# A minibinder on the surface of a bacterial Kunitz domain protein

The binder covered a mixed surface on its target, a bacterial BPTI/Kunitz inhibitor domain-containing protein. Strands there displayed aromatic rings among acidic side chains, bordered by loops and a short helix.

Target sequence: MRYTLILFIIFLSSCDIFDDEGDQLGTCVFYELNTNYDPPLNEYDCWDDISQTACGGTWYLDQSCSEFCEEKQNEQYTLCNTY

Starting binder, 94 residues: QEELRRRLIEPPKGGFLYEDKNGRIKRLTYTAEAEEVNGRIRVVRVKAEVSAVNSRKARVDRRQMLHMARKILERYGELLPPDVREILEEILRQ

Predicted structure:
């Protein structure tokens, strides 16, 4: 009984222990339709070196803004900004 | 054009994080709804929501916060809910 309770408590706590405490830097991308143009542009704002927790948009670990925007520049009616 | 119209109907994904006057981290999200008006696509309504962020790992990137506040005010100013517009203006006054 005594060891069973201790084991159960340890098990419940292990999710927090195995959390990744590091907040890796990645690429944060925002999408918006820019209607200041006719026809409207698909506008991407891409930010390098943003932690996942700081990104209010779409976050990527393994893709830089340079790579992201290089892919997007082949799309018609598309604007890709890097920061 | 049909792909663009589909994107106009869908709400934007996510938002941006800011720090309020009490030091609390909040998330501002918004949806810009567009319609075709006289053959041109225009934003006609902006809905916005503020929610608390309870993660202790949450961080605000000030460059992004300032940029987003400026962009949203410039693009949607008169369409923004007044309380949201005030939040964005306060961010830029820092």
């Amino acid at each position: 009984m005594r060891y069973t309770l201790i084991l159960f408590i340890i098990f419940l706590s292990s999710c927090d222990i195995f959390d990744d405490e590091g907040d890796q830097l990645g690429t944060c991308v925002f999408y918006e339709l820019n209607t200041n143009y006719d026809p409207p542009l698909n506008e991407y704002d891409c930010w390098d070196d943003i932690s996942q927790t700081a990104c209010g948009g779409t976050w990527y670990l393994d893709q830089s803004c340079s790579e992201f925007c290089e892919e997007k520049q082949n799309e018609q009616y598309t604007l890709c900004n890097t920061y | 054009q049909e792909e663009l119209r589909r994107r106009l109907i869908e709400p934007p994904k996510g938002g941006f994080l800011y720090e309020d006057k009490n030091g609390r981290i909040k998330r501002l999200t918004y949806t810009a709804e567009a319609e075709e008006v006289n053959g041109r696509i225009r934003v006609v309504r902006v809905k916005a929501e503020v929610s608390a962020v309870n993660s202790r790992k949450a961080r605000v990137d000030r460059r992004q916060m300032l940029h987003m506040a400026r962009k949203i005010l410039e693009r949607y100013g008169e369409l923004l809910p007044p309380d949201v517009r005030e939040i964005l203006e306060e961010i830029l006054r820092q």

All structures here were computed, and every verdict on binding was a prediction drawn from the modeled interface, not a measurement. Each mutant was made from the best design so far, the incumbent, and compared with it.

## R7D+A58Q

The predicted effect of R7D+A58Q was negative. Arg7, in the binder's first helix, had rested against the target's Tyr31, whereas Asp7 kept no lasting contact. In a binder loop, Gln58 met the target's Thr53 more fully than alanine had. A short, acidic side chain may have suited this acidic target poorly, but neither swap was tested alone.

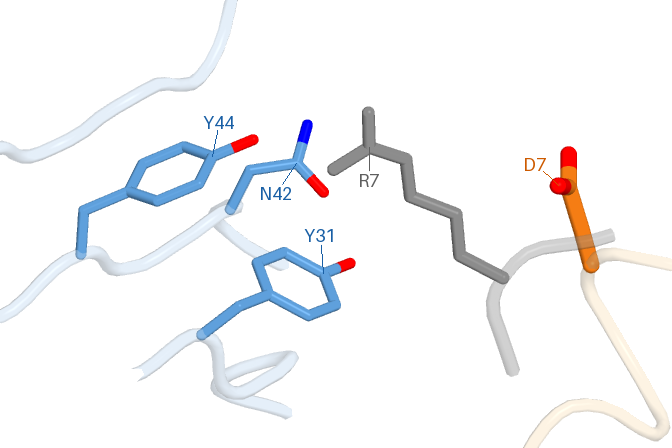
R7D near the target's Tyr31, Asn42 and Tyr44, with the old side chain gray, the new one orange and target residues blue. Each close-up shows one of several predicted models, with close polar atoms joined by dashes; only those that persist from model to model count as bonds in the text.

## K57G+H67N

K57G+H67N had a strongly negative predicted effect. The binder's loop residue Lys57 had touched the target's Glu21 and made a backbone hydrogen bond to Thr53, while His67, in the binder's second helix, had lain against the target's Trp47 and Tyr83. The mutant could not be placed reliably, so its contacts were unknown. A looser loop or the missing ring could have been responsible.

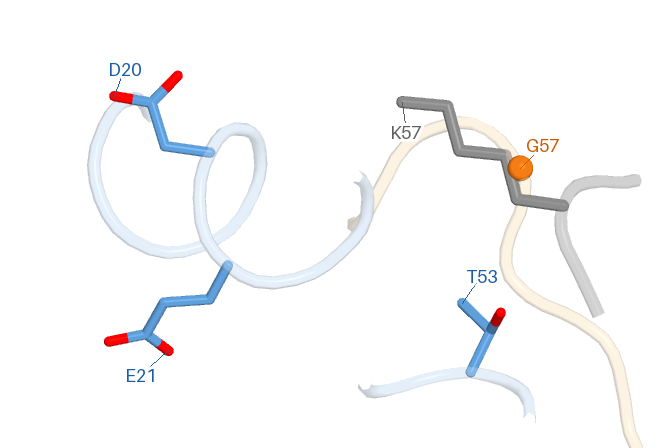
K57G with the target's Asp20, Glu21 and Thr53.

## G15S+M68Q

For G15S+M68Q, the predicted effect was positive. Gly15, in the binder's first strand, had only grazed the target's Phe30 and Gly56, but Ser15 hydrogen-bonded to the Gly56 backbone. Gln68, in the second helix, lay against the target's Phe30 as methionine had. Elsewhere, binder Arg7 gained a hydrogen bond to target Asn42, and binder Arg75 reached target Asn34. The serine's bond was a plausible contributor, though the swaps were not separated. Both entered the incumbent.

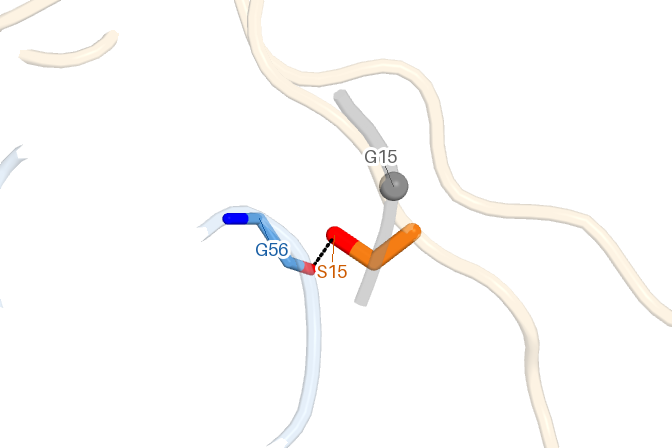
G15S beside the target's Gly56.

## Y30D

Y30D alone gave a large negative predicted effect. Tyr30, in the binder's second strand, had both leaned on the target's Glu32 and hydrogen-bonded to it. No dependable binding arrangement emerged for the mutant. Aspartate probably removed a useful ring and hydrogen-bond donor while bringing like charges together.

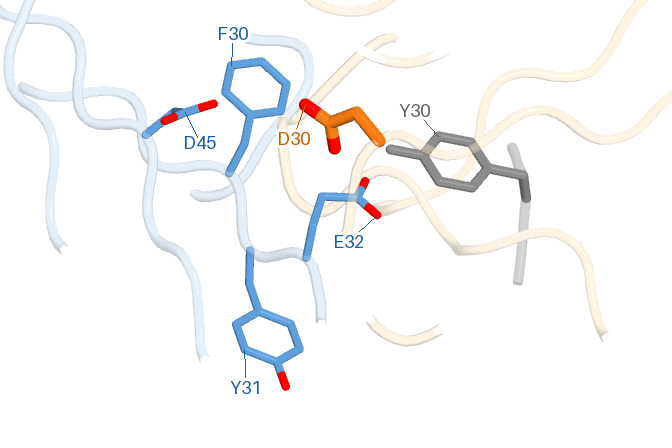
Y30D, laid onto the earlier design's pose, with the target's Phe30, Tyr31, Glu32 and Asp45.

## P12N

The predicted effect of P12N was positive. Pro12, in the binder's first strand, had touched the target's Tyr31. Asn12 instead met Glu32 and hydrogen-bonded to the Leu33 backbone, and binder Ser15 gained a backbone-to-backbone bond with target Gly56. These gains apparently outweighed the packing lost by binder Leu4, Arg7 and Tyr76. Unlike proline, asparagine can donate hydrogen bonds, which may have suited the target's strand. P12N was carried forward.

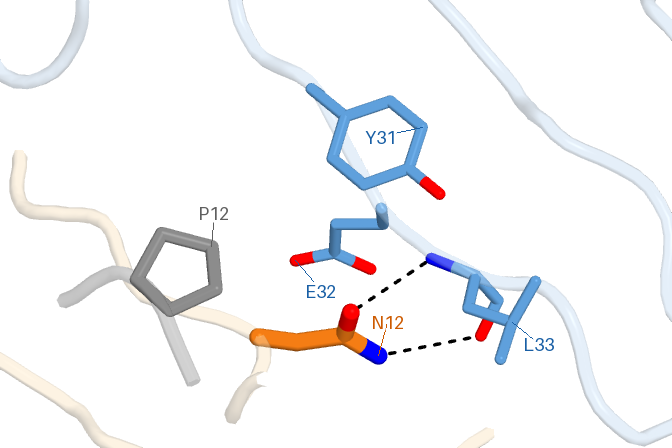
P12N with the target's Tyr31, Glu32 and Leu33, the old binder laid onto the new pose.

## I41V+A58V

I41V+A58V had an essentially neutral predicted effect. Ile41, in the binder's third strand, had contacted the target's Pro40, and Val41 touched both Pro40 and Thr35. Val58 rested on the target's Thr53 and Ala54, where alanine had only brushed Thr53. The extra contacts brought no clear advantage, and the incumbent stayed.

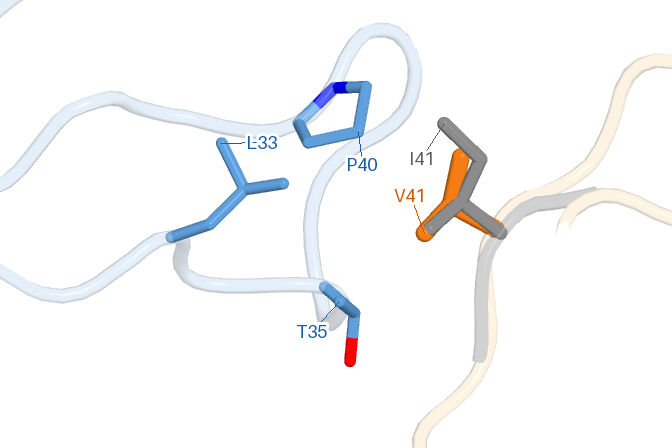
I41V with the target's Leu33, Thr35 and Pro40.

## I41V

On its own, I41V was also predicted to be neutral. The binder's valine again added the target's Thr35 to the existing Pro40 contact. Either branched, nonpolar side chain seemed adequate against this loop, and isoleucine was kept.

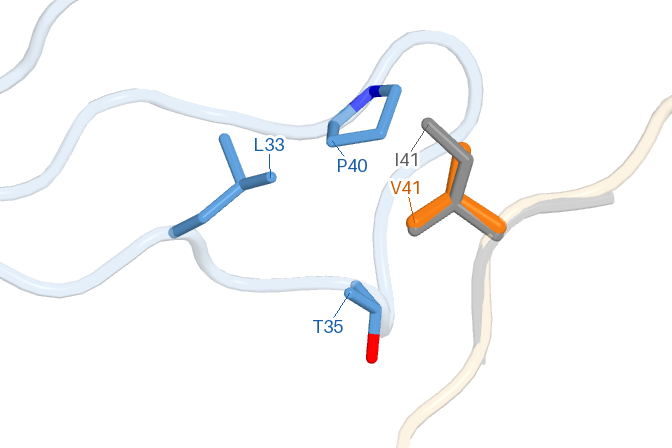
I41V beside the target's Leu33, Thr35 and Pro40.

## S15Y+K71R

With S15Y+K71R, the predicted effect was negligible. In place of serine's backbone bond to the target's Gly56, Tyr15 lay against Cys55 and Gly56 and hydrogen-bonded to the backbones of Thr53 and Cys55. Arg71, in the second helix, preserved lysine's salt bridges to the target's Glu32 and Asp45. However, binder Arg27 lost its bond to the target's Thr53 backbone, and binder Arg40 lost its packing against target Asp38. Gains and losses may have canceled, and neither swap was kept.

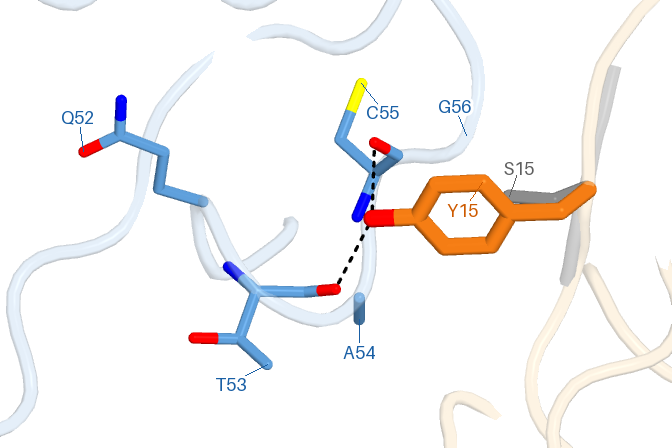
S15Y along the target's Gln52, Thr53, Ala54, Cys55 and Gly56.

## H67K+R75K

The predicted effect of H67K+R75K, both in the second helix, was sharply negative. Lys67 still touched the target's Trp47 and Tyr83 but lacked histidine's hydrogen bond to Tyr83. Arg75 had formed salt bridges with the target's Glu32 and Glu43, while Lys75 held only Glu32. Binder Tyr30 also lost its packing against that glutamate. Positive charge alone seemed insufficient, although the damage could not be apportioned between the swaps.

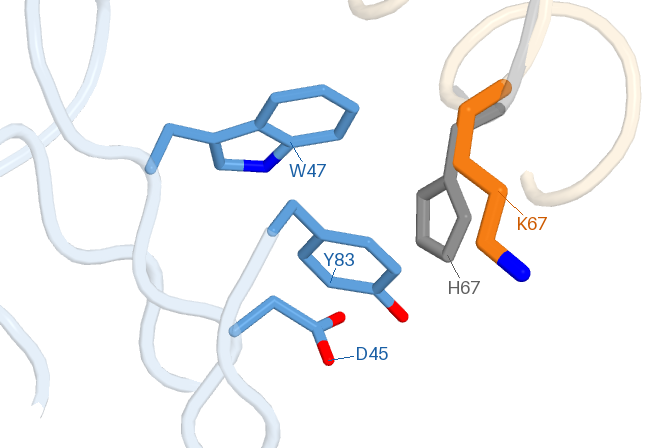
H67K with the target's Asp45, Trp47 and Tyr83.

## A58V

A58V by itself made no appreciable predicted difference. The binder's valine again covered the target's Thr53 and Ala54, where alanine had made only glancing contact with Thr53. Added nonpolar bulk in this loop seemed tolerated but unrewarded, so alanine stayed.

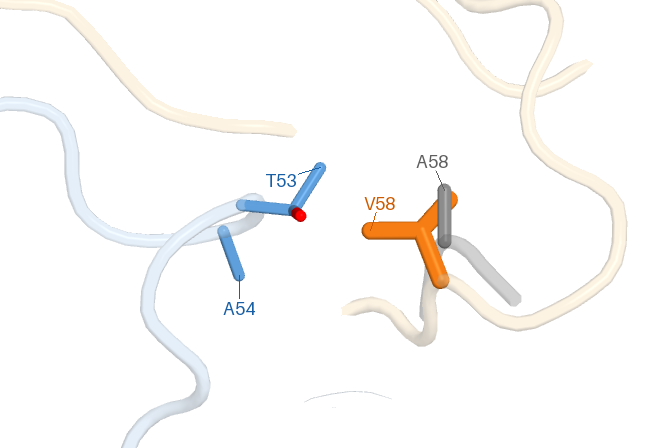
A58V beside the target's Thr53 and Ala54.

## R75Y

For R75Y, the predicted effect was negative. The binder's tyrosine lay against the target's Glu32 and Asn34 and hydrogen-bonded to Asn34 and Glu43, and binder Tyr76 regained its packing with Glu32. Arginine's salt bridges to Glu32 and Glu43 were gone, however. Neutral contacts apparently could not replace charge pairing on this acidic patch.

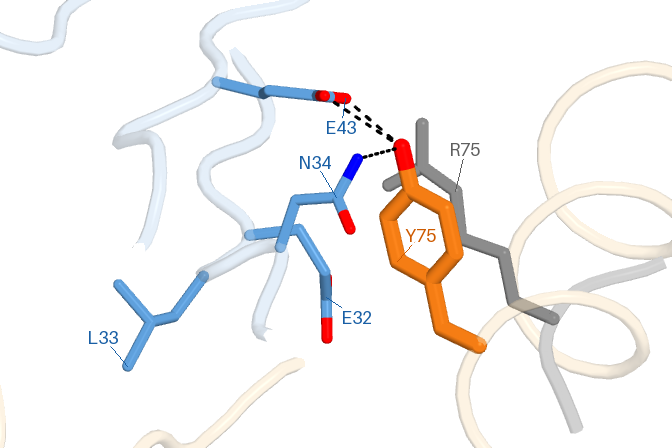
R75Y with the target's Glu32, Leu33, Asn34 and Glu43.

## R63Y+H67S

R63Y+H67S produced a heavily negative predicted effect. Tyr63, in the binder's second helix, touched the target's Trp47 as arginine had. Ser67 also reached Trp47, but lost both the packing and the hydrogen bond that histidine had made with the target's Tyr83. Serine was probably too small to span the two rings, though Tyr63 may have added to the cost.

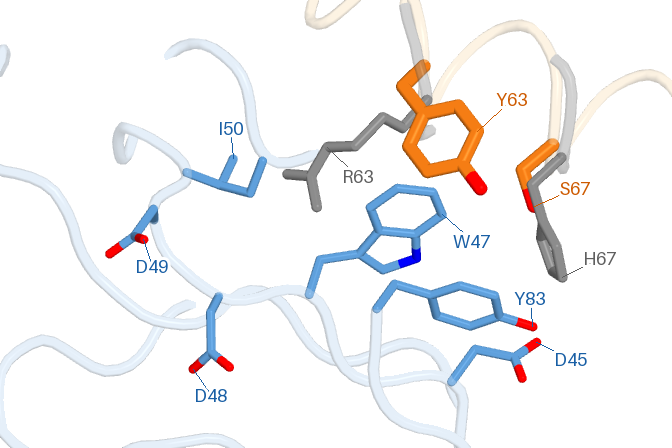
R63Y and H67S with the target's Asp45, Trp47, Asp48, Asp49, Ile50 and Tyr83.

## R75P

The predicted effect of R75P was strongly negative. Pro75 had no persistent target contact, so the salt bridges to the target's Glu32 and Glu43 disappeared. Binder Tyr30 lost its hydrogen bond and packing with Glu32 as well. Beyond removing the charge, proline may have distorted the helix, which would fit a larger penalty than tyrosine incurred.

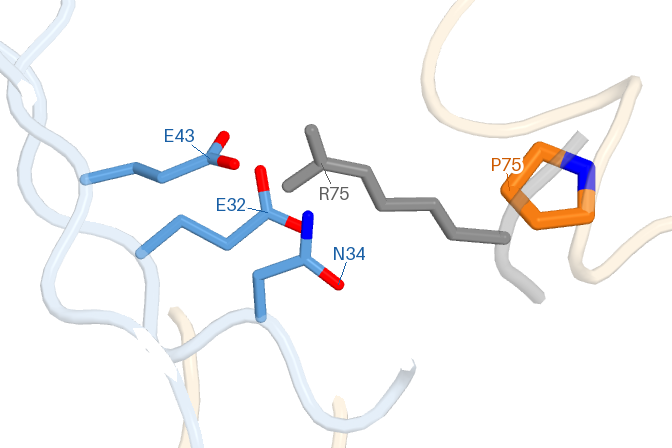
R75P near the target's Glu32, Asn34 and Glu43.

## Q64I+E78Q

Q64I+E78Q had a positive predicted effect. Gln64, in the binder's second helix, had contacted the target's Phe30 and Trp47, and Ile64 extended this to Cys28 and Ile50. Binder loop position 78 had no sustained target contact before or after.

Other contacts shifted too. Binder Leu8 reached target Pro40, binder Leu17 moved from target Ala54 to Gly56, and binder Arg27 switched its hydrogen bond from the target's Thr53 backbone to that of Gly56. Binder Ser15 lost its backbone-to-backbone bond. Better filling of a hydrophobic patch was the likeliest explanation, but removing a negative charge at 78 could also have helped. Both swaps joined the incumbent.

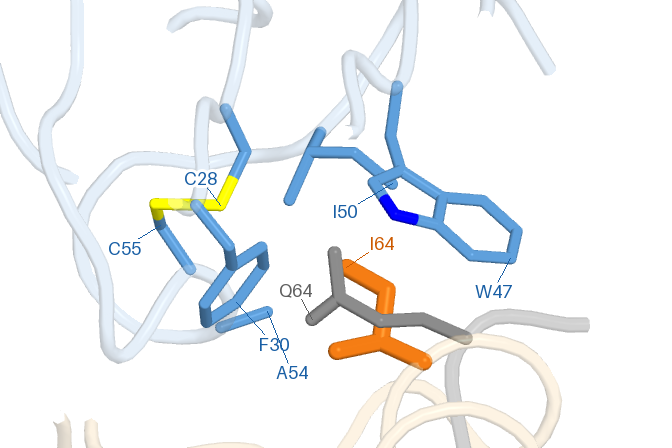
Q64I among the target's Cys28, Phe30, Trp47, Ile50, Ala54 and Cys55.

## L17E+I64V

For L17E+I64V, the predicted effect was negative by a wide margin. Leu17, in the binder's first strand, had rested on the target's Gly56, whereas Glu17 only skimmed Thr53 and Ala54. Val64 retained the target's Phe30 and Trp47 but fell short of Cys28 and Ile50. Binder Arg27 also lost its bond to the target's Gly56 backbone. Both swaps reduced nonpolar coverage, and either could have mattered.

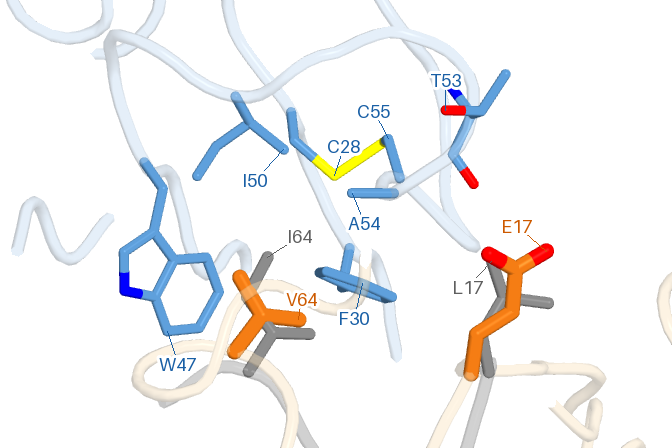
L17E and I64V with the target's Cys28, Phe30, Trp47, Ile50, Thr53, Ala54 and Cys55.

## I41V

Tried on the updated incumbent, I41V again had a neutral predicted effect. Valine touched the target's Pro40 as isoleucine had, while binder Leu8 lost its contact with that proline. The swap was not adopted.

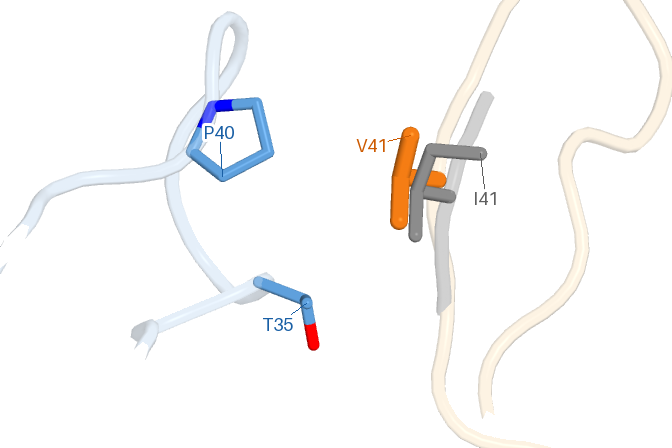
I41V with the target's Thr35 and Pro40.

## L4K+R63Y

The predicted effect of L4K+R63Y was negative. Leu4, in the binder's first helix, had come to lie against the target's Tyr77, but Lys4 found no stable partner. Tyr63 only grazed the target's Trp47, which arginine had met more fully. Binder Leu8 also left target Leu33 and Pro40, and binder Asp61 left target Ile50. This lost packing apparently outweighed gains elsewhere, including a restored salt bridge from binder Arg75 to target Glu32.

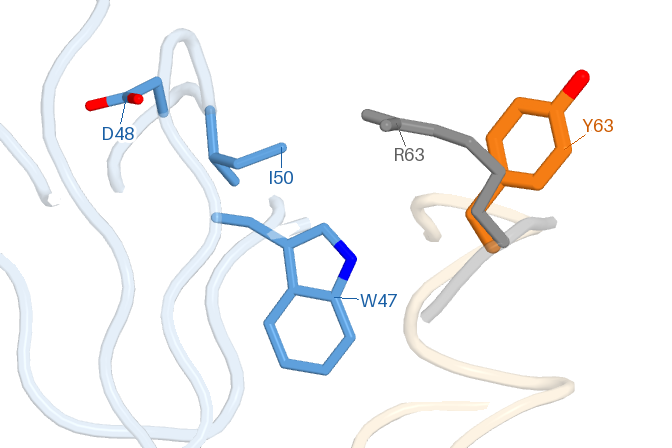
R63Y with the target's Trp47, Asp48 and Ile50.

## R59P+R63K

R59P+R63K gave a negative predicted effect. The binder's loop residue Arg59 had touched the target's Ala54 and shared a backbone-to-backbone hydrogen bond with Thr53. Pro59, which has no backbone NH, lost that bond and scarcely met Ala54. Binder Lys57 lost its bond to Thr53 too, and binder Leu8 left target Leu33. Since Lys63 kept arginine's contact with the target's Trp47, the disturbed loop was the likelier, though unproven, cause.

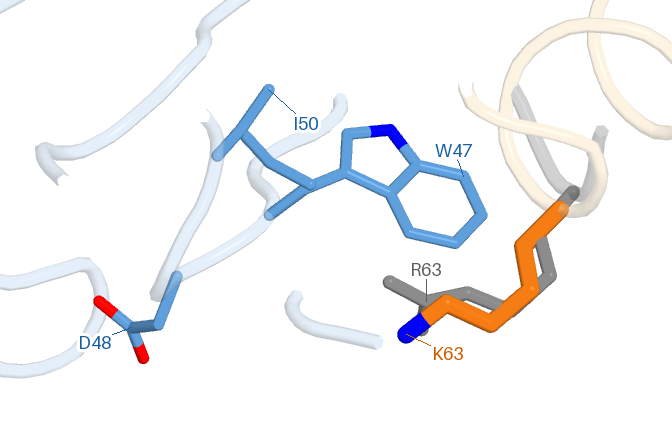
R63K with the target's Trp47, Asp48 and Ile50.

## The resulting design

The best design carried P12N+G15S+Q64I+M68Q+E78Q. It had a confidently modeled interface and was predicted to be far better than the start.

Final sequence: QEELRRRLIEPNKGSFLYEDKNGRIKRLTYTAEAEEVNGRIRVVRVKAEVSAVNSRKARVDRRIMLHQARKILERYGQLLPPDVREILEEILRQ

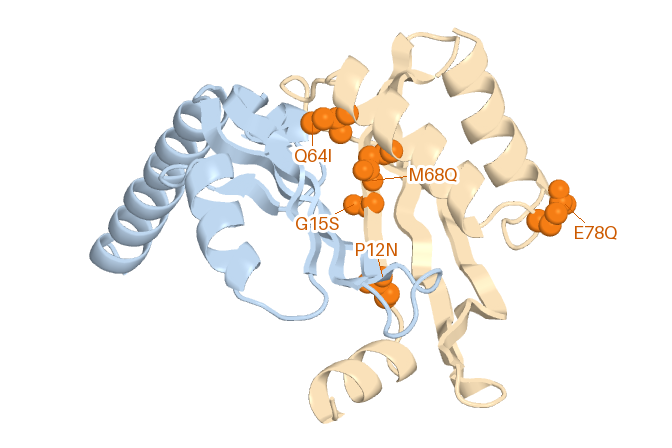
The whole final complex, with the target pale blue, the binder pale orange and side chains that differ from the start as orange spheres.

## What this target wants from a binder

The predictions favored a second helix that matched the target's hydrophobic and acidic patches. On the hydrophobic side, binder Ile64 covered target Cys28, Phe30, Trp47 and Ile50, flanked by binder Arg63 on Trp47 and Gln68 on Phe30. Binder His67 spanned target Trp47 and Tyr83 and hydrogen-bonded to the latter. Every mutant replacing it fared far worse, though each carried a second swap.

Facing the target's Glu32, Glu43 and Asp45, the models favored arginine at binder position 75 and a basic residue at 71, with binder Tyr30 and Tyr76 hydrogen-bonding to Glu32. Along the target's Thr53 to Gly56, they favored backbone hydrogen bonds from binder Ser15, Arg27, Lys57 and Arg59, with a nonpolar Leu17 alongside. Asparagine was preferred to proline at binder position 12, although its direct contacts did not persist in the final model. Binder positions 41 and 58 accepted valine without benefit.

The predictions argued most directly against aspartate at binder position 30 and tyrosine or proline at 75. Paired swaps also suggested avoiding acidic residues at 7 and 17, lysine at 4, glycine at 57, proline at 59 and a smaller side chain at 64.